Mutating a nanobody against a RelE/ParE family toxin

The target is a type II toxin-antitoxin system RelE/ParE family toxin from Verrucomicrobiota.

Target sequence: MSRTLLYHSAIQREIRGILNYYEDISEQLADDFWDELTSAFDYARRFPFLHHFDPSGRRRCNLKRFPYHFLFLVTDLEIKVTVVRHNSRNPDYGALRR

Starting nanobody, numbered sequentially along the chain: QVQLVESVGGLVQPGDSLRLSCAASGPRFHLRELAWFRQVPGKEREFVSHIRRKGDTDYADSVEGRFTISRDSAKRTVYLQMNTLAPEDTAAYYCAAVDLFQLLLGGKGLSWSWGQGTLVTVSS

Structure prediction before any mutation:
């Protein structure tokens, strides 16, 4: 069974900002971030119910190497990523996006 | 927008070597996968070689061992070294790229950007 990955319209801007940040440090860091993030998206798509809930009530995936996490919604057919944010970001930022 | 510009191809004899290059413009070269395809008139484009972001390469069976793909991130360029050329290699060669950031957020499927193509002719 394979759910479709969808992204809130803000996700592109959020990921671009993080990539810009790491690219200014080194291309390798940006590559590593991209690899971990996309692997985590795929893991959330394949095993959504193995992910615990954020206080907002959304499912959450923390990256291991990078201080970022994303929140997502699950339906029978879809996984929708609603926010990608720094672990220190205000927990209300993006938390209610649909 | 990604623009891809191939070097001038050529007319060569069987057994000769030729090196193609392709300059890529636009942001985030490091998130691109780069490839070469070729097309004989009247036939569909066929895969020749692919180089992934991390440097892993793949080759069509017909060229493996004879062709080598490589990339130079500082020059934003991908190369195809073609050795031991045979008449069967005669084709228009196309540089191609996929922007993985755009592909991720645009949904499923490959969306190649294509160069204009360059003709390589191998004749006796």

All structures and outcomes here are computed, so each comparison reflects a prediction rather than a laboratory measurement.

What does R28I+L31Q do in the nanobody's CDR1? The candidate scores below the starting sequence, which remains the working design. Originally, R28 makes a salt bridge with target E23 and a hydrogen bond to target N20, while L31 rests against target W34. The candidate cannot be placed reliably, so the loss of these contacts is only a possible explanation.

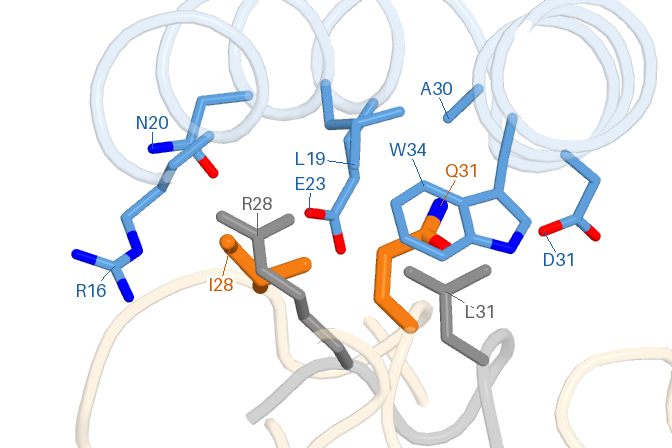
R28I+L31Q near target N20, E23 and W34, with old side chains gray, new ones orange and target residues blue. Throughout, dashed lines are the polar contacts of just the one model drawn; a bond that most other predictions lack is treated as absent in the text.

How does F101Y+L104Q fare in CDR3? Predicted affinity decreases. F101 lies against target Q12, I15, R16, L19 and W34, and L104 against target Y7, W34 and F41. No dependable pose emerges, but added polarity in these forms may suit the largely hydrophobic surface poorly.

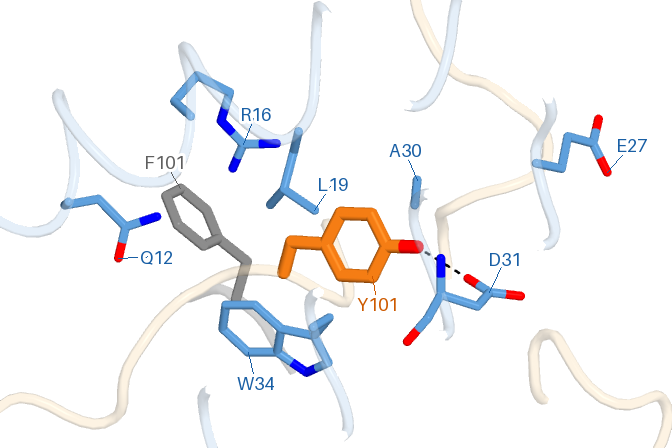
F101Y near target Q12, R16, L19 and W34.

What follows from K54Y+F101S+L105Y? It underperforms in silico, with an uncertain pose. CDR2 gives up the charge that pairs K54 with target D35, serine removes the F101 ring, and a larger residue replaces L105 beside target Y7 and Q12. Any of these could contribute.

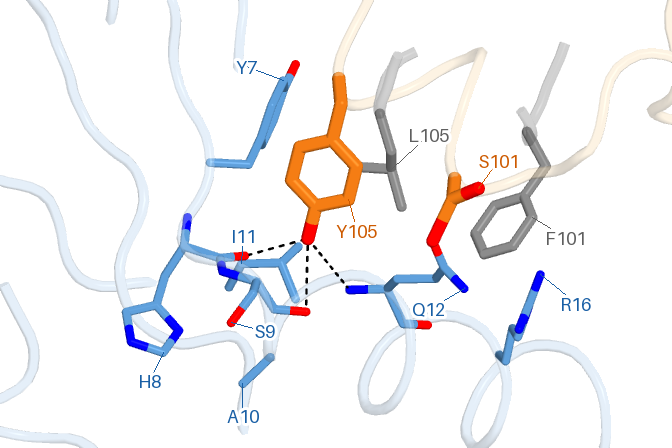
F101S+L105Y near target Y7, Q12 and R16.

Where does L31I+F101D+L105V land? It scores below the working design. Its contacts cannot be assigned, though burying aspartate near target I15, L19 and W34 would probably be costly. The other mutations keep hydrophobic side chains but alter their shape.

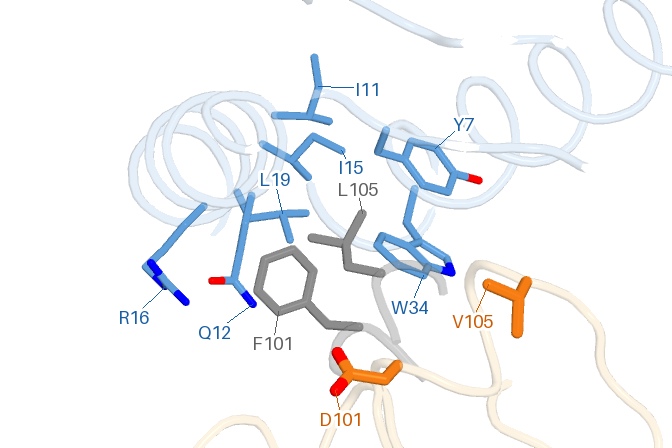
F101D+L105V laid onto the earlier design's pose, near target Y7, I15, L19 and W34.

What happens with R28L+H30N in CDR1? Predicted affinity is about unchanged, and neither mutation is kept. L28 trades the salt bridge with target E23 for packing against target L19 and E23 and a backbone hydrogen bond to the latter. It also removes a positive charge near target R16. N30 hydrogen-bonds to target E27 but loses histidine's contacts with target E23, A30 and D31. Gains and losses may cancel.

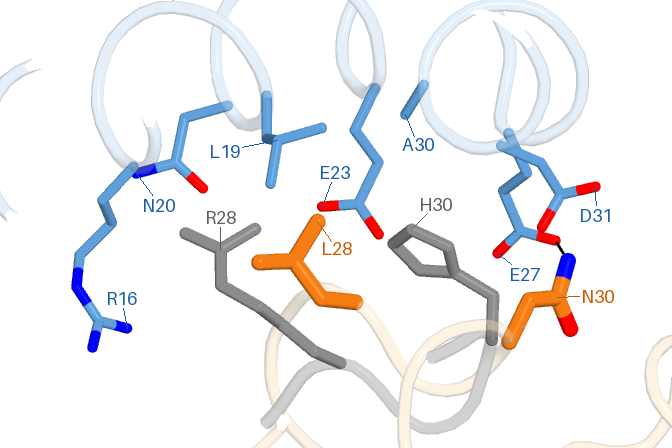
R28L+H30N near target R16, L19, E23 and E27.

How does F101L+L104G compare? The candidate underperforms in silico and has no trustworthy placement. Both CDR3 residues shrink, and glycine leaves no side chain to meet target Y7, W34 and F41, so reduced hydrophobic packing is a plausible cause.

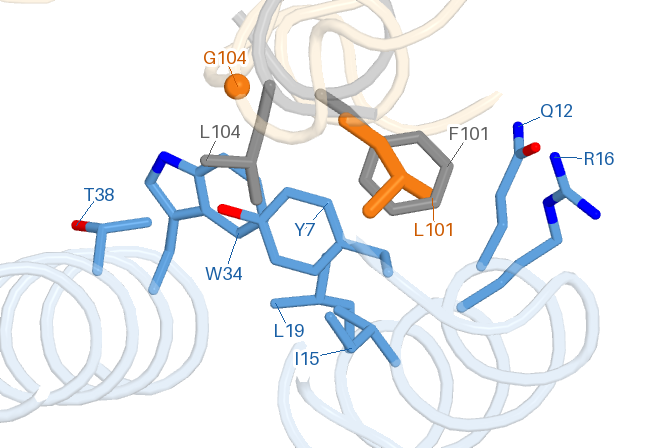
F101L+L104G near target Y7, I15 and W34.

What comes of L31K+K54R+L104I? Predicted affinity decreases sharply. Lysine brings charge to a position that touched target W34, arginine preserves the charge that faced target D35, and isoleucine reshapes the residue beside target Y7 and F41. Without a reliable pose, the size of the drop is unexplained.

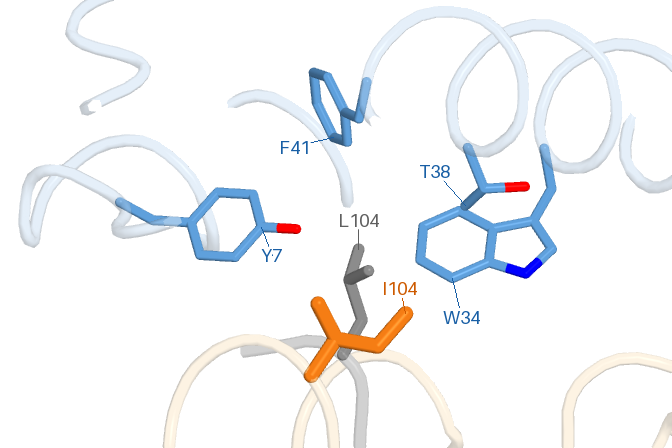
L104I near target Y7, W34, T38 and F41.

What does L100S+F101L do in CDR3? It outperforms the starting sequence in silico and becomes the working design. S100 still touches target W34, and L101 retains target I15, R16 and W34. Elsewhere, binder D99 gains a salt bridge with target R16, and binder R53 settles against target W34. The smaller side chains may let their neighbors fit better, and the model evidently does not require a ring at 101.

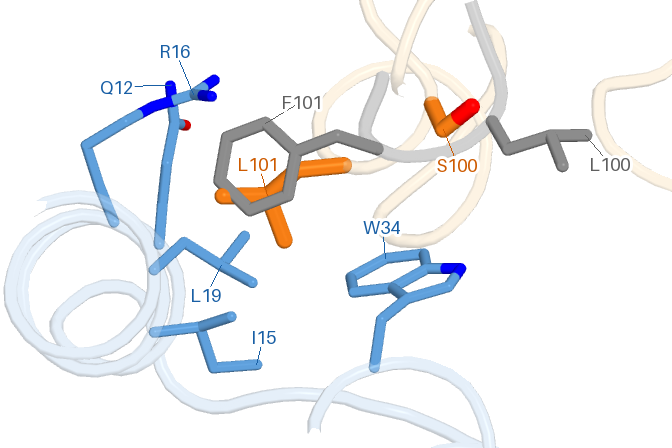
L100S+F101L near target I15, R16 and W34.

How does H30F+R53K+L104Y fare? Predicted affinity increases, and all three mutations carry forward. F30 exchanges a hydrogen bond to target E23 for packing that extends to target L19 and A30. Y104 keeps leucine's aromatic partners, reaches target T38 and hydrogen-bonds to target Y7. K53 holds its salt bridge with target D31 but loses target D35 and W34, while binder R28 gains a bridge to target D24. Broader packing by the rings may outweigh the contacts lost in CDR2.

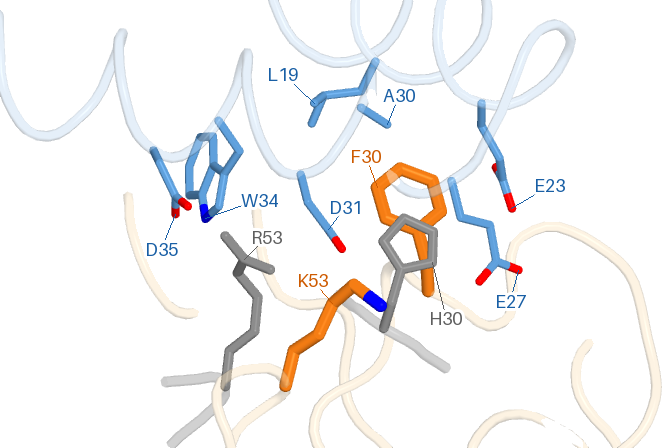
H30F+R53K near target L19, A30, D31 and D35.

What happens with R28E+L101R? The candidate scores far below the working design. Its pose is unresolved, but charge repulsion is a reasonable inference at both sites. Glutamate replaces an arginine paired with target E23 and D24, and arginine replaces a leucine nestled among target I15, R16 and W34.

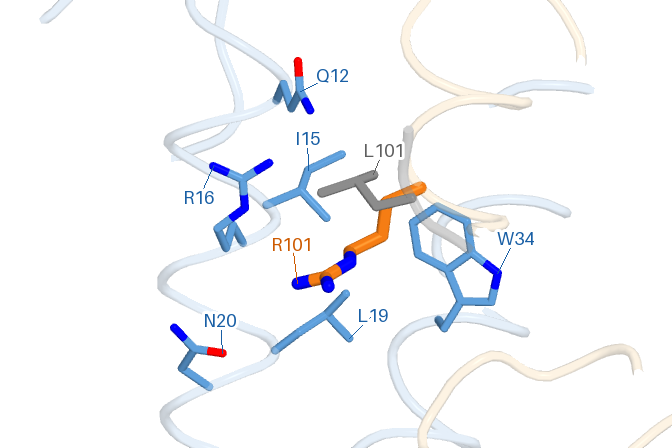
L101R near target I15, R16 and W34.

Where does F29D+D99V+Y104A land? It underperforms by a wide margin in silico, and the nanobody sits differently. D29 in CDR1 takes over the salt bridge to target R16 from position 99, where valine now touches target W34. A104 makes no lasting contact. The new interactions apparently cannot compensate for what is lost, including tyrosine's packing against target Y7, W34, T38 and F41.

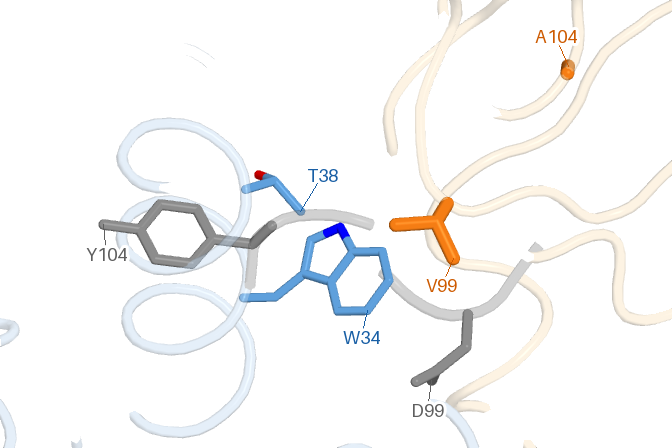
D99V+Y104A near target W34 and T38, with the old binder laid onto the new pose.

What follows from R28L+K53R? This pair scores above the working design and is adopted. L28 gives up salt bridges with target E23 and D24, but lies against target L19, N20 and E23, with a backbone hydrogen bond to the last. The restored R53 recovers target D35 and W34. Binder K54 and R76 also gain salt bridges, with target D31 and E23 respectively. Closer packing and redistributed charge pairs could both help.

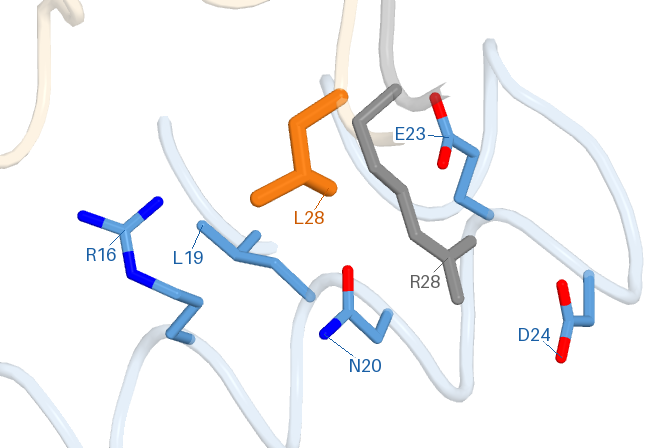
R28L near target L19, N20, E23 and D24.

How does P27R+Q102L compare? Predicted affinity increases, and both mutations join the working design. The old residues only graze the target. In CDR1, R27 now forms salt bridges with target E23 and D24 and hydrogen-bonds to the backbone of target N20. In CDR3, L102 leans on target Q12. Arginine at 27 seems to recover the charge pairing once supplied by position 28, while leucine stays there to pack.

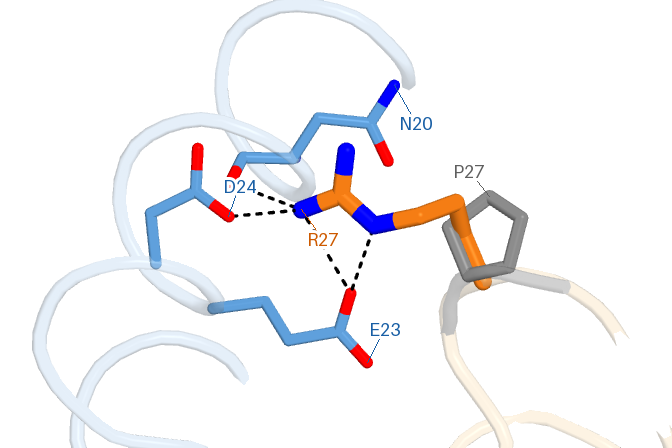
P27R near target N20, E23 and D24.

What comes of R27P+L28F+S111I? The candidate scores far below the working design and adopts another pose. Proline loses the salt bridges with target E23 and D24. F28 keeps the backbone hydrogen bond to target E23 but not leucine's packing. A new backbone hydrogen bond from I111 in CDR3 to target Q12 appears too little to offset the CDR1 losses.

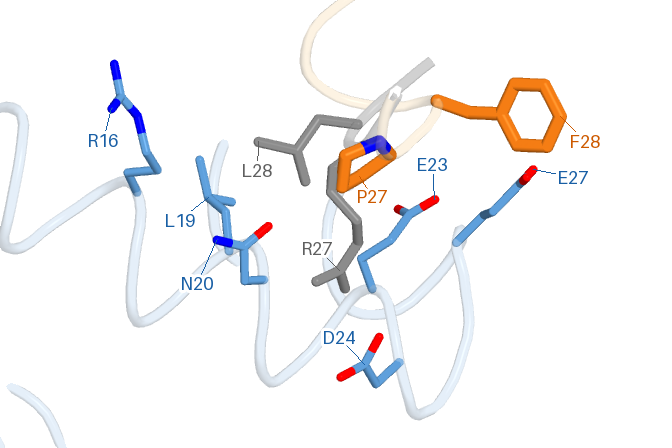
R27P+L28F near target L19, N20, E23 and D24.

What does L28M+F30N+L102R do? It underperforms in silico. M28 preserves leucine's contacts and adds target N20, and R102 still meets target Q12. N30 exchanges the ring's packing against target E27, A30 and D31 for a hydrogen bond to target E27, while binder K54 loses its bridge to target D31. These losses may outweigh gains elsewhere, including a bridge from binder R76 to target E27.

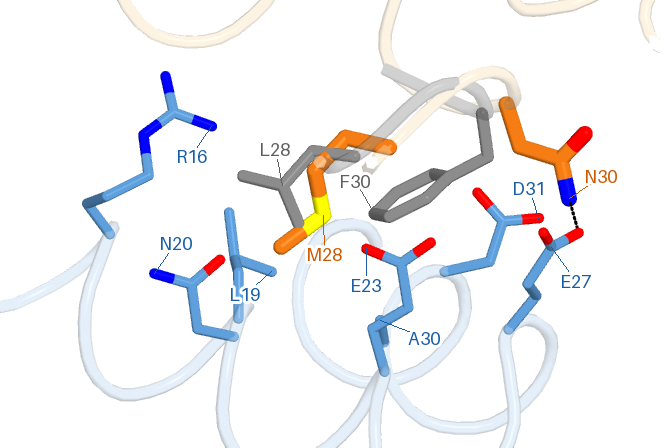
L28M+F30N near target L19, E27, A30 and D31.

How does R27Y+Y104V fare? Predicted affinity decreases steeply. Y27 touches target N20 but has no charge to pair with target E23 and D24. V104 reaches only target W34, losing target Y7, T38 and F41. The interface probably suffers at both CDR1 and CDR3.

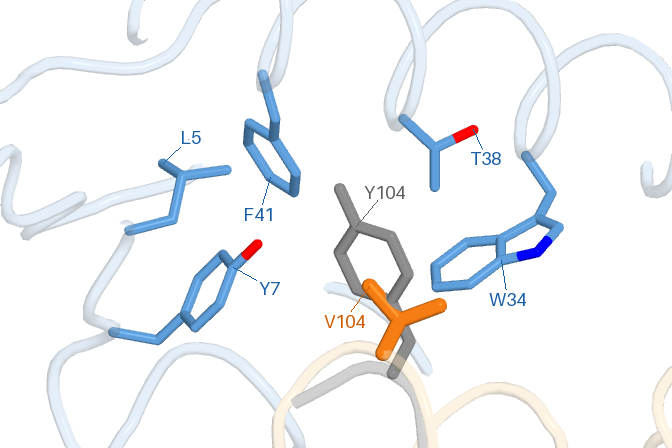
Y104V near target Y7, W34, T38 and F41.

What happens with L102V+Y104W? It scores below the working design. The shorter V102 only brushes target Q12, whereas W104 keeps tyrosine's packing partners and hydrogen-bonds to target Y7. Looser contact at 102 or extra bulk at 104 could be responsible, and the contacts do not settle which.

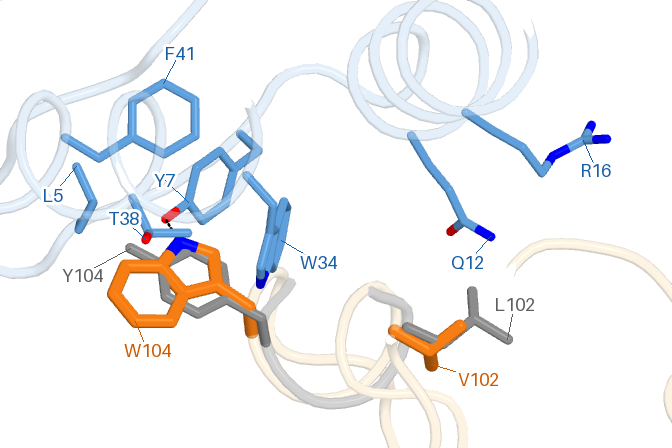
L102V+Y104W near target Y7, Q12, W34 and F41.

Where does R27Y+Y104L land? It underperforms heavily in silico. L104 still meets target Y7, W34, T38 and F41, but Y27 merely skims target N20, E23 and D24. The missing arginine salt bridges and hydrogen bond are a likely cost, although leucine may also fill its site less fully than tyrosine.

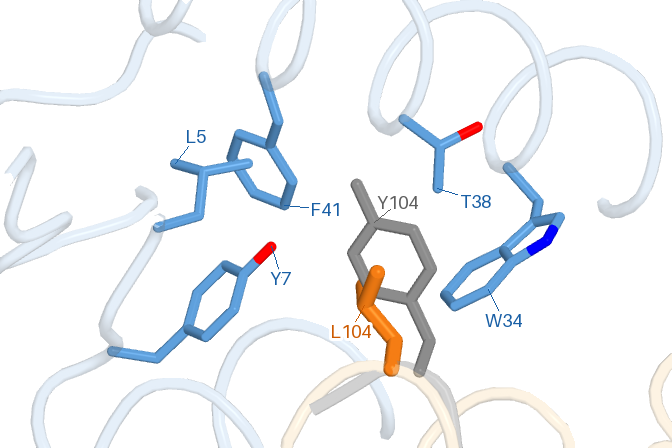
Y104L near target Y7, W34, T38 and F41.

The best design overall carries P27R+R28L+H30F+L100S+F101L+Q102L+L104Y, with position 53 back at its original arginine. It scores far above the starting nanobody, and its interface is predicted with confidence.

Final sequence: QVQLVESVGGLVQPGDSLRLSCAASGRLFFLRELAWFRQVPGKEREFVSHIRRKGDTDYADSVEGRFTISRDSAKRTVYLQMNTLAPEDTAAYYCAAVDSLLLYLGGKGLSWSWGQGTLVTVSS

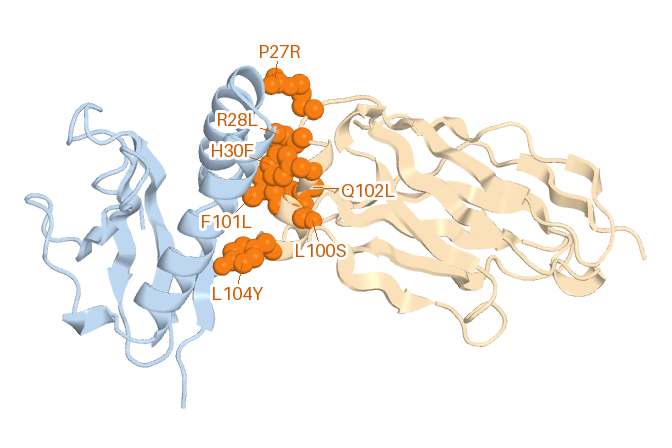
The whole final complex, with the target pale blue, the binder pale orange and side chains that differ from the start as orange spheres.

The predictions favor a binder that covers this target's hydrophobic surface and complements the charges around it. In CDR3, that means leucine at 101 against target I15, R16 and W34, tyrosine at 104 against target Y7, W34, T38 and F41, and leucines at 102 and 105 beside target Q12. In CDR1, it means leucine at 28 by target L19, phenylalanine at 30 over target A30, and leucine at 31 on target W34. The favored charges are R27 facing target E23 and D24, R53 and K54 facing target D31 and D35, and D99 facing target R16.

The predictions disfavor candidates that remove arginine from 27, put an acid at 28, place polar or charged residues at 31 or 101, or shrink the side chain at 104. Extra bulk is no guarantee either, since candidates with F28 or W104 also score lower. Every candidate combines mutations, so these preferences are inferred from groups of changes and do not establish any single mutation's effect.